Student: A leucine near the C-terminus stands out in this site, with both chains of an antibody Fv reaching toward it. The target is a glutaredoxin domain-containing protein from Saccharomycetales.

Target sequence: MFEFITSWFKSEPISPKIIEDINSTINSHKVVVYSKTYCPYCKSTKELFGKLNQDFKVVELDNVSDGSVIQRGLKEITGQGTVPNIFINGKQIGGNSDLQSLYSQGKLLGLLA

Starting design: VH: QVQLQESGPGLVKPSETLSLTCTVSGFSIKYGQSHWVRQAPGKGLEWLGVILNEDFAVYNTPFTSRLTISVDTSKNQFSLKLSSVTAADTAVYYCARPDYSGLMHWGQGTLVTVSS VL: EIVLTQSPDFQSVTPKEKVTITCRASQSIDSILHWYQQKPDQSPKLLIKHASTLQSGIPSRFSGSGSGTDFTLTINSLEAEDAATYYCQQYWNDIGTFGQGTKLEIK

The predicted pose of the binder on its target:
Amino acid sequence: MFEFITSWFKSEPISPKIIEDINSTINSHKVVVYSKTYCPYCKSTKELFGKLNQDFKVVELDNVSDGSVIQRGLKEITGQGTVPNIFINGKQIGGNSDLQSLYSQGKLLGLLA
Amino acid sequence: QVQLQESGPGLVKPSETLSLTCTVSGFSIKYGQSHWVRQAPGKGLEWLGVILNEDFAVYNTPFTSRLTISVDTSKNQFSLKLSSVTAADTAVYYCARPDYSGLMHWGQGTLVTVSS
Amino acid sequence: EIVLTQSPDFQSVTPKEKVTITCRASQSIDSILHWYQQKPDQSPKLLIKHASTLQSGIPSRFSGSGSGTDFTLTINSLEAEDAATYYCQQYWNDIGTFGQGTKLEIK
Repeated sequence: MFEFITSWFKSEPISPKIIEDINSTINSHKVVVYSKTYCPYCKSTKELFGKLNQDFKVVELDNVSDGSVIQRGLKEITGQGTVPNIFINGKQIGGNSDLQSLYSQGKLLGLLA
Repeated sequence: QVQLQESGPGLVKPSETLSLTCTVSGFSIKYGQSHWVRQAPGKGLEWLGVILNEDFAVYNTPFTSRLTISVDTSKNQFSLKLSSVTAADTAVYYCARPDYSGLMHWGQGTLVTVSS
Repeated sequence: EIVLTQSPDFQSVTPKEKVTITCRASQSIDSILHWYQQKPDQSPKLLIKHASTLQSGIPSRFSGSGSGTDFTLTINSLEAEDAATYYCQQYWNDIGTFGQGTKLEIK
């Protein structure tokens, strides 16, 4: 038997509105952090921006009703399904380790300017 | 209205300290980067440094031994001190920083002459 | 140390022409390069941030491109008011280095 059953369950579709809202958010703020309140890496990210005196928009995905759908939307847009998911000037930076690496290399202040 | 204004002495003697203050009105300097830039007469722009908070400033390499930048958030001011000046430090000095929206604002600049 | 070299140092230009100014970095600076305009006796004005992002209130005839080491500022139809000196600035290594400037004059 060489054919697959192609009528399996489809994944829940991501609303075009969700994608549109993500793009609007990341383009309306210099720094956006998609976060969960309990995540230690998310805490480290917020602490670094605080140290640099940088204002940022945070979206706590565990505190919004469509947080899981937003997180799947972020994975569709960026390929990253994890938090923190960090954007500066509308461009994805990645997670906390990516942010900390930019800082340690002396490359973060220029992005924040 | 948003305004940045440099203030301080326009004439400084060699070997003394050049001291300038940038007063910001129309928005708070609590967040963001606050820069000093200078321009010698007929020359290009030279970045001096930036301050993010009272404990974190970055200076251009030639100035690390002579330059101090400070901030006073309660007065909405940031300042520059450049020690041991010579005639080579004669320049127009600018303060510059973004507002909350990221729009960049510059002071009008102040000429400081180093002369005996 | 990152050095920015602009070309040309000086250019005499005719209104309505397309003008191209280049900036070359001594090492890769990703896209962390800004363009400033400075008219005589005025403060610098930020035109372009991060290589290609046109700033609010800047005419659309200005555009920027490039990444890595090679960057270009383009003025697509020069106007008389564009006579000025243009500077690139990098900020990739926590130190905001300027290029030497390019002066544009109107013929």

How do they meet?

Tutor: That is target Leu109, numbering sequentially along each chain rather than by an antibody scheme. VH also covers target Lys51 to Asp55, while VL lies along Gly106 to Ala113. Every structure and outcome here is a computed prediction, untested by experiment. Each round makes swaps in the best design so far, the parent sequence.

Student: How would you categorise VH Q33M with VL N93E: affinity-enhancing, affinity-reducing or affinity-neutral?

Tutor: Affinity-reducing, as predicted. VH Gln33, in CDR-H1, hydrogen-bonds to the backbone of target Leu109 and rests against Ala113. Methionine touches both but cannot make that bond. VL Glu93 gains a backbone bond with target Gly106, and VH Phe56 reaches Leu109. The lost glutamine bond may outweigh these gains, though neither swap is isolated.

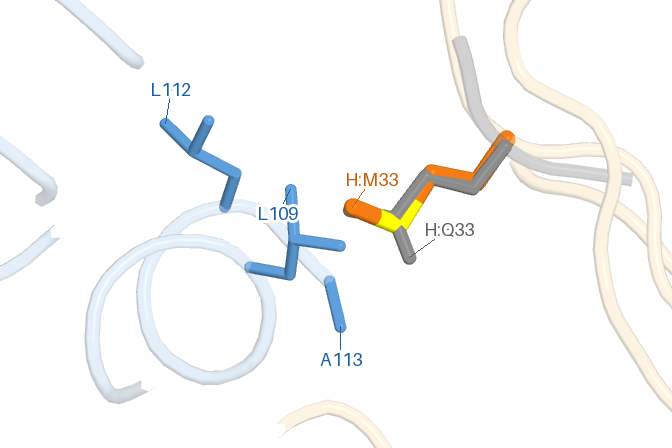
VH Q33M beside target Leu109, Leu112 and Ala113, with the old side chain gray, the new one orange and target residues blue. Dashes in these pictures mark polar contacts in a single prediction; the discussion ignores those that don't recur across predictions.

Student: Does VL Y91R weaken the interaction?

Tutor: Yes, it is predicted to weaken it greatly. VL Tyr91, in CDR-L3, lies against target Leu109, Gly110 and Ala113. With arginine, no reliable binding arrangement emerges. A flexible, charged chain is probably a poor substitute for a ring on this nonpolar patch.

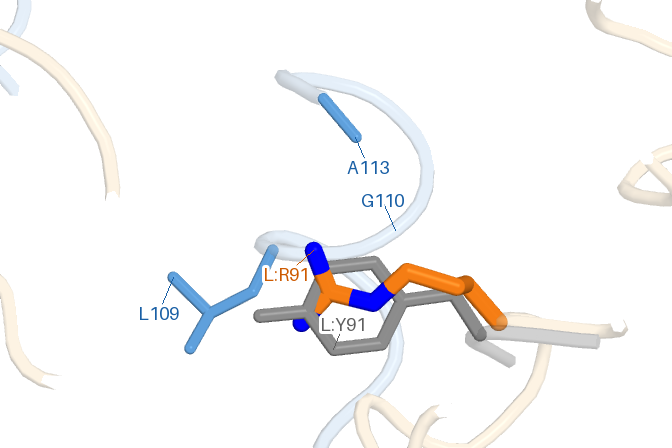
VL Y91R with target Leu109, Gly110 and Ala113.

Student: What is your best estimate: does VH N53D strengthen, weaken or preserve binding?

Tutor: Weakens it sharply, by this estimate. VH Asn53, in CDR-H2, hydrogen-bonds to the backbone of target Lys51, and the variant cannot be placed with confidence. Aspartate has a similar shape but lacks the amide's hydrogen-bond donor, which that backbone may require.

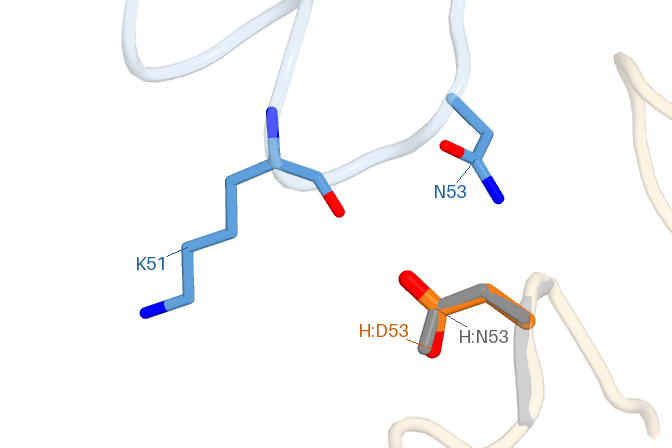
VH N53D near target Lys51 and Asn53.

Student: True or false: VH Y31Q with VH Q33Y would outperform the parent sequence.

Tutor: False, it is expected to underperform badly. In the parent's CDR-H1, Tyr31 leans on target Asn53 and Asp55, while Gln33 bonds to the Leu109 backbone. One swap removes a ring and the other adds bulk, but the resulting complex is too uncertain to show which matters.

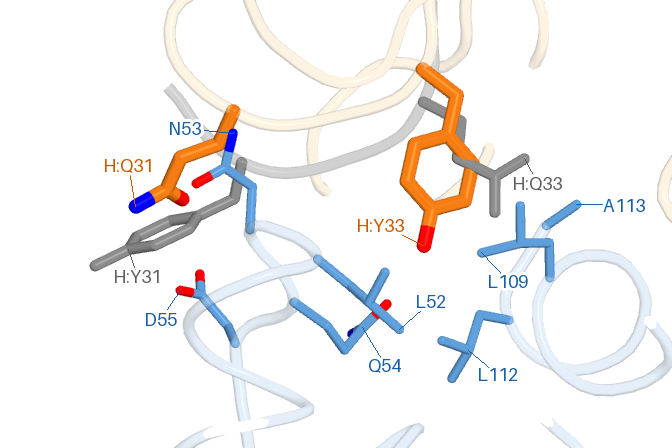
VH Y31Q and Q33Y among target Asn53, Asp55, Leu109 and Ala113.

Student: VH Y31E with VH V58I: keep or toss, binding-wise?

Tutor: Toss; predicted binding is far worse, with no dependable pose. Glutamate would replace the VH Tyr31 ring with a negative charge near target Asp55, possibly causing repulsion. VH Val58, in CDR-H2, only grazes target Leu109, but its swap could contribute too.

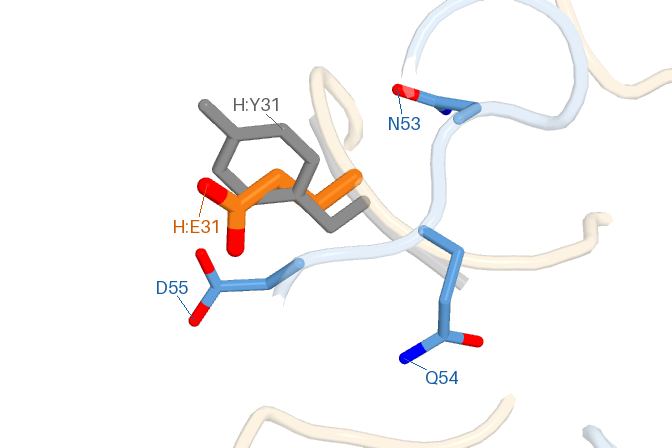
VH Y31E beside target Asn53, Gln54 and Asp55.

Student: Is VL N93V affinity-enhancing, affinity-reducing or affinity-neutral?

Tutor: Affinity-neutral in the model, so the parent sequence stays. VL Asn93, in CDR-L3, just brushes target Gly106, and valine just brushes Gln105 and Gly106. Neither side chain seems to contribute much directly.

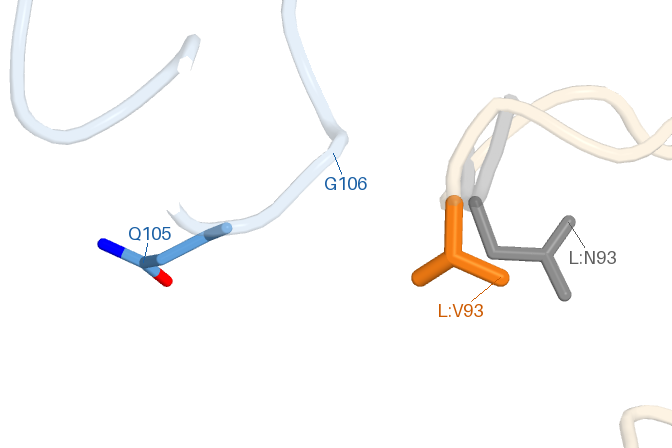
VL N93V with target Gln105 and Gly106.

Student: Does VH L52Y weaken the interaction?

Tutor: Yes, the prediction is a severe weakening. VH Leu52, in CDR-H2, nestles against target Leu52 and Leu109, and its backbone bonds to target Asn53. The tyrosine variant finds no convincing fit, perhaps because its ring is too large for the space by those leucines.

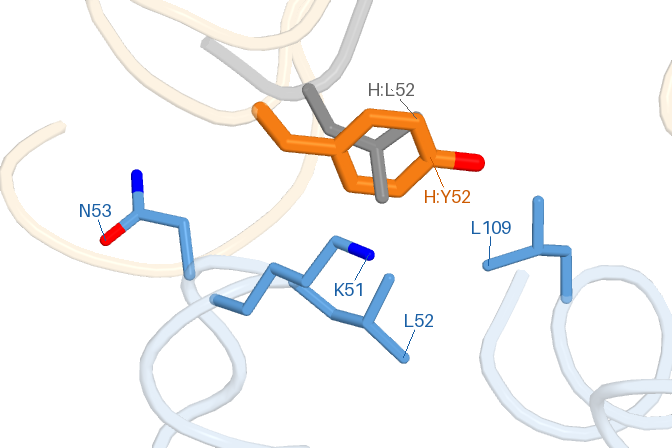
VH L52Y among target Lys51, Leu52, Asn53 and Leu109.

Student: Would you estimate that VL Y91T strengthens, weakens or preserves binding?

Tutor: Weakens it greatly, by this estimate, and leaves the pose uncertain. Threonine is probably too short to cover target Leu109, Gly110 and Ala113 as tyrosine does. Together with the arginine result, this suggests that the broad aromatic face matters.

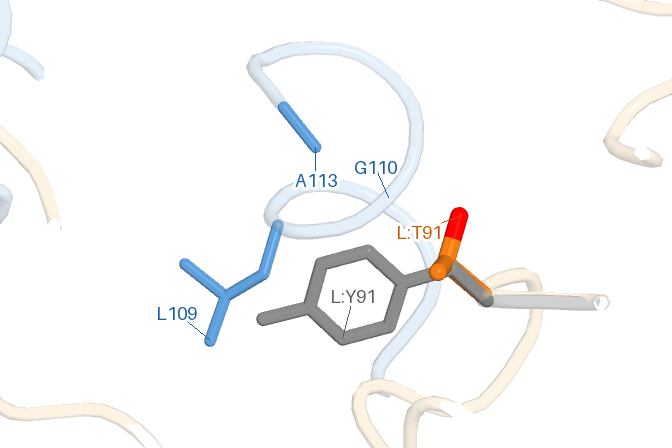
VL Y91T laid onto the earlier design's pose, with target Leu109, Gly110 and Ala113.

Student: True or false: VH G32S would bind better than the parent sequence.

Tutor: False, it is predicted to fall far behind. VH Gly32, in CDR-H1, makes a backbone-to-backbone hydrogen bond with target Asn53. Serine yields no trustworthy complex. Even a small side chain might crowd this approach or disfavor a loop shape that glycine permits.

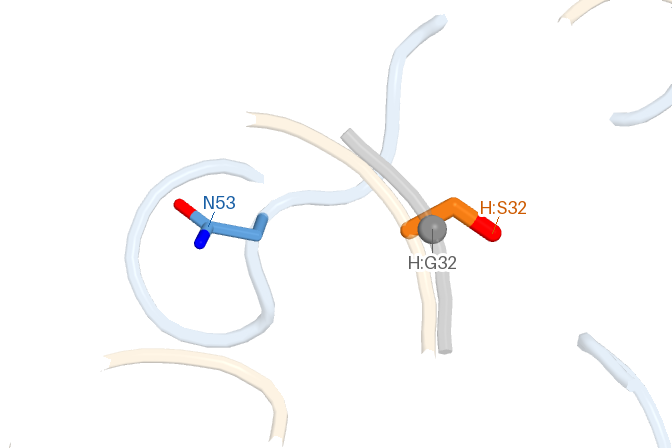
VH G32S next to target Asn53.

Student: Keep or toss VH Y31H with VH Q33N?

Tutor: Toss; computed binding worsens greatly, and the docking is unresolved. Histidine offers target Asn53 and Asp55 a smaller ring. Asparagine keeps glutamine's amide but may be too short to reach the target's Leu109 backbone. Either swap, or both, could be responsible.

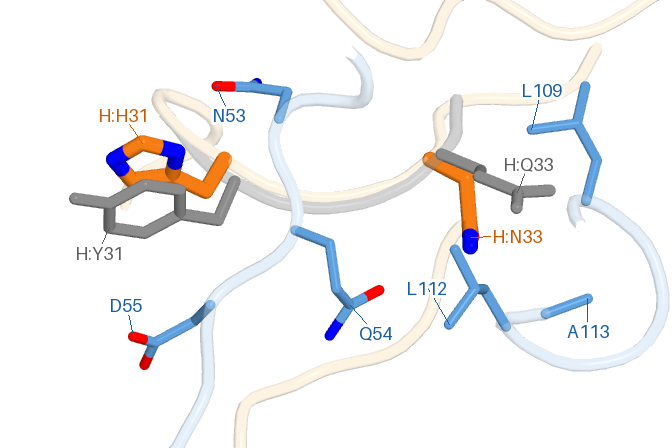
VH Y31H and Q33N laid onto the earlier design's pose, with target Asn53, Asp55, Leu109 and Ala113.

Student: How would you categorise the effect of VH F56D on affinity?

Tutor: Strongly affinity-reducing, by prediction. VH Phe56, in CDR-H2, sits against target Leu52, and no credible pose remains with aspartate. The likely cost is losing hydrophobic contact while bringing a charge up to a leucine.

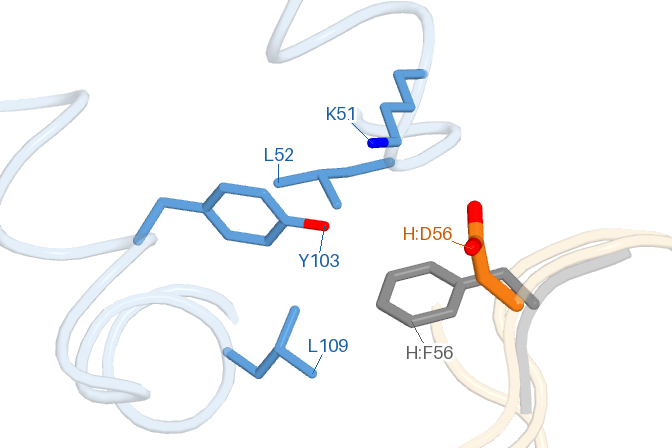
VH F56D with target Lys51, Leu52, Tyr103 and Leu109.

Student: Does VL I32V weaken the interaction?

Tutor: No, the modelled interaction tightens, and this becomes the parent sequence. VL Ile32, in CDR-L1, touches target Gly110 and Leu111. Valine, a carbon smaller, keeps only Gly110, while VH Phe56 gains contact with target Leu109. Trimming may let the Fv settle differently, though the local contacts alone do not explain the gain.

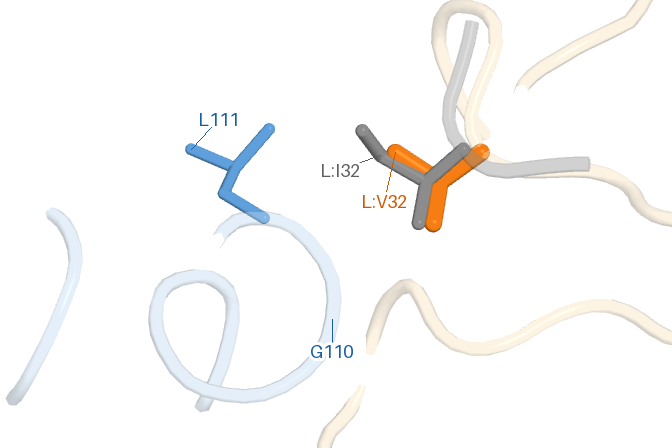
VL I32V beside target Gly110 and Leu111.

Student: What is your estimate for VH Q33P: stronger, weaker or preserved binding?

Tutor: Much weaker, by this estimate, with no reliable placement. Proline cannot reproduce glutamine's side-chain bond to the backbone of target Leu109, and its ring may also distort CDR-H1. This swap comes alone, so it points to VH position 33 itself.

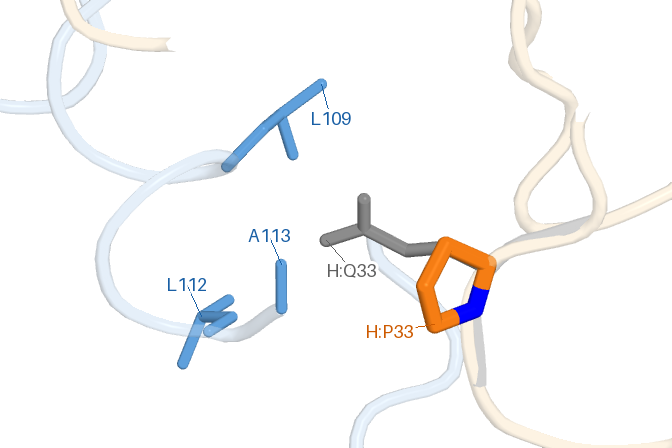
VH Q33P laid onto the earlier design's pose, with target Leu109, Leu112 and Ala113.

Student: True or false: VH L52V with VL I29V would outperform the parent sequence.

Tutor: True, it is predicted to, and both swaps carry forward. VH Val52 retains contact with target Leu52 and Leu109 and the backbone bond to target Asn53, while VH Gln33 now also presses against Leu109. VL position 29, in CDR-L1, has no persistent target contact before or after. A compact residue at VH position 52 may allow a closer fit, consistent with the tyrosine result, but neither swap can take sole credit.

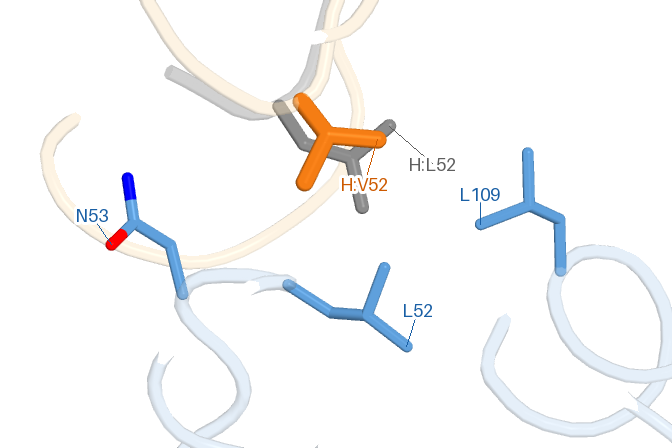
VH L52V among target Leu52, Asn53 and Leu109.

Student: VH Q33P on this new parent sequence: keep or toss?

Tutor: Toss; predicted binding again drops steeply, without a settled pose. Here VH Gln33 touches target Leu109 and Ala113 besides bonding to the Leu109 backbone. The new valines apparently do not compensate for replacing it.

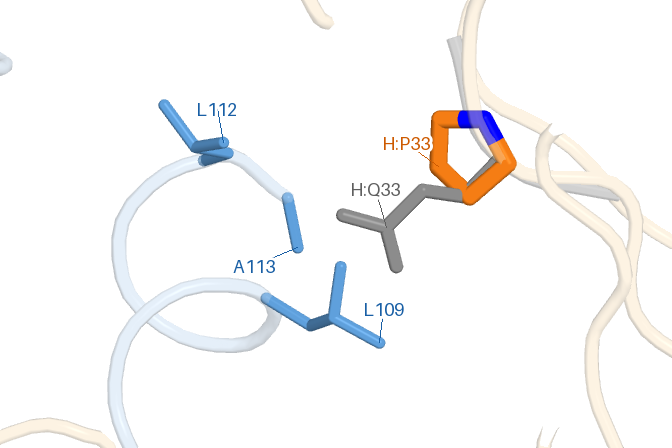
VH Q33P overlaid on the earlier design's pose, near target Leu109, Leu112 and Ala113.

Student: Categorise VL N93D: enhancing, reducing or neutral?

Tutor: Affinity-enhancing in the model, so it joins the parent sequence. Aspartate, like asparagine, only skims target Gly106, and the changes appear elsewhere. VL Lys49, in the framework, now touches target Ala113, VL His50 bonds to that residue's backbone, and VL Asp94 bonds to the backbone of target Lys107. VH Val52 loses its backbone bond to target Asn53. Since valine was neutral here, the short acidic side chain may help indirectly by shifting how VL sits. Glutamate came with another swap, so it cannot tell us whether charge is enough.

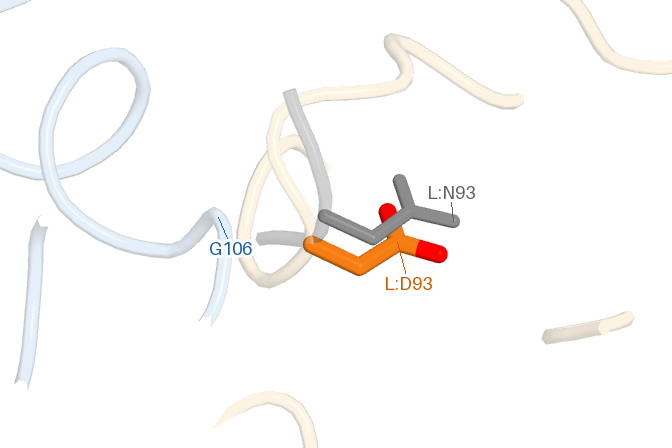
VL N93D next to target Gly106.

Student: Does VL H50Q weaken the interaction?

Tutor: Yes, it is expected to weaken it. VL His50, in CDR-L2, bonds to the backbone of target Ala113, whereas glutamine bonds to that of Gly110. VH Gly32 and Val52 regain backbone bonds with target Asn53, but VL Asp94 loses its bond to target Lys107. The hold on the target's C-terminal stretch may be worth more than the bonds recovered.

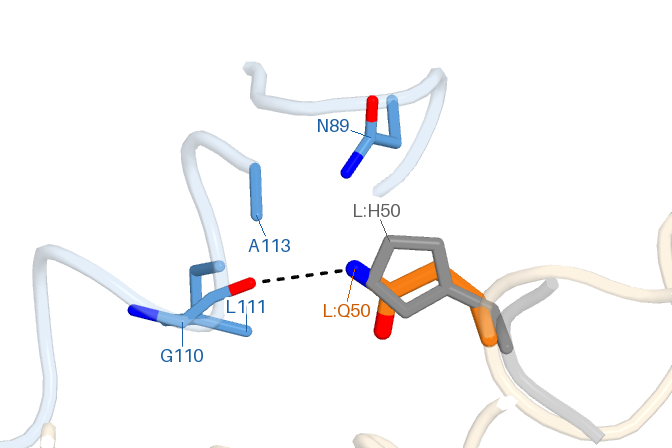
VL H50Q with target Asn89, Gly110, Leu111 and Ala113.

Student: By your best estimate, does VL D94Y strengthen, weaken or preserve binding?

Tutor: Weakens it drastically, by this estimate. VL Asp94, in CDR-L3, tucks against target Gly106, Lys107 and Leu109. Its backbone bonds with Gly106, and its side chain with the backbones of Lys107, Leu109 and Gly110. Tyrosine gives no well-defined complex. A small carboxylate suits exposed backbone NH groups at the start of a helix, a role that a bulky ring probably cannot fill.

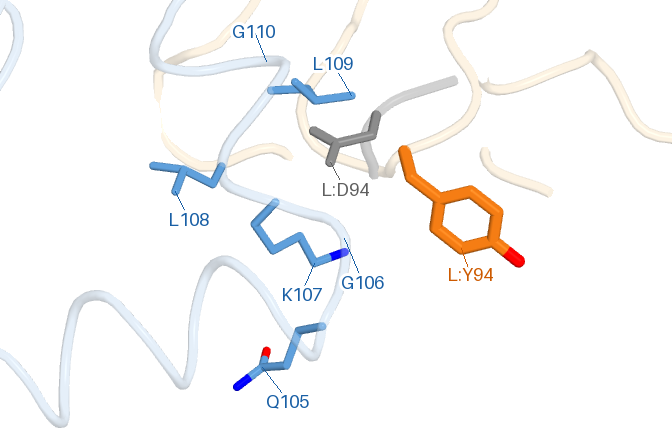
VL D94Y along target Gln105 to Gly110.

Student: Which design comes out best overall?

Tutor: The one carrying VH L52V with VL I29V, I32V and N93D. It is predicted to bind far better than the starting design, and its interface is modelled with confidence.

Its sequence: VH: QVQLQESGPGLVKPSETLSLTCTVSGFSIKYGQSHWVRQAPGKGLEWLGVIVNEDFAVYNTPFTSRLTISVDTSKNQFSLKLSSVTAADTAVYYCARPDYSGLMHWGQGTLVTVSS VL: EIVLTQSPDFQSVTPKEKVTITCRASQSVDSVLHWYQQKPDQSPKLLIKHASTLQSGIPSRFSGSGSGTDFTLTINSLEAEDAATYYCQQYWDDIGTFGQGTKLEIK

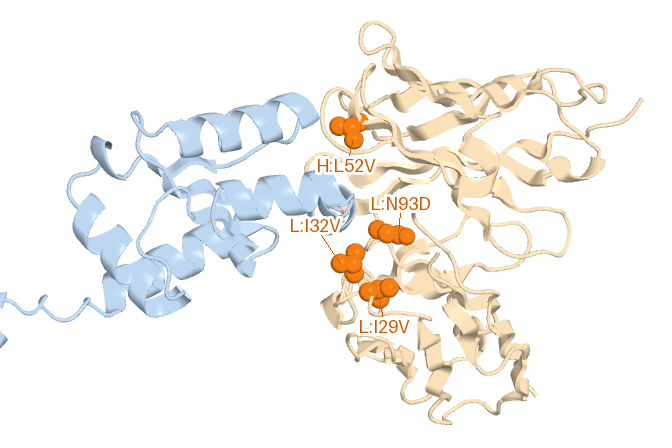
The whole final complex, with the target pale blue, the binder pale orange and side chains that differ from the start as orange spheres.

Student: So what does this target want from a binder?

Tutor: The predictions favor nonpolar cover over target Leu52 and Leu109, surrounded by hydrogen bonds to the target's backbone. The cover comes from compact VH Val52, aromatic VH Phe56, which also reaches target Tyr103, and VL Tyr91 across target Leu109, Gly110 and Ala113. Around them, VH Tyr31 meets target Asn53, small VL Val32 meets Gly110, and VL Trp92 meets Lys107 and Leu111.

For the hydrogen bonds, they favor amides at VH Gln33 and Asn53, facing target Leu109 and Lys51 respectively, VL His50 facing Ala113, and VL Asp94 facing the stretch from Gly106 to Gly110, with VL Asp93 alongside.

They favor keeping glycine at VH position 32 and avoiding a large ring at VH 52 or VL 94, aspartate at VH 53 or 56, proline at VH 33, glutamine at VL 50, and a short or charged replacement for VL Tyr91.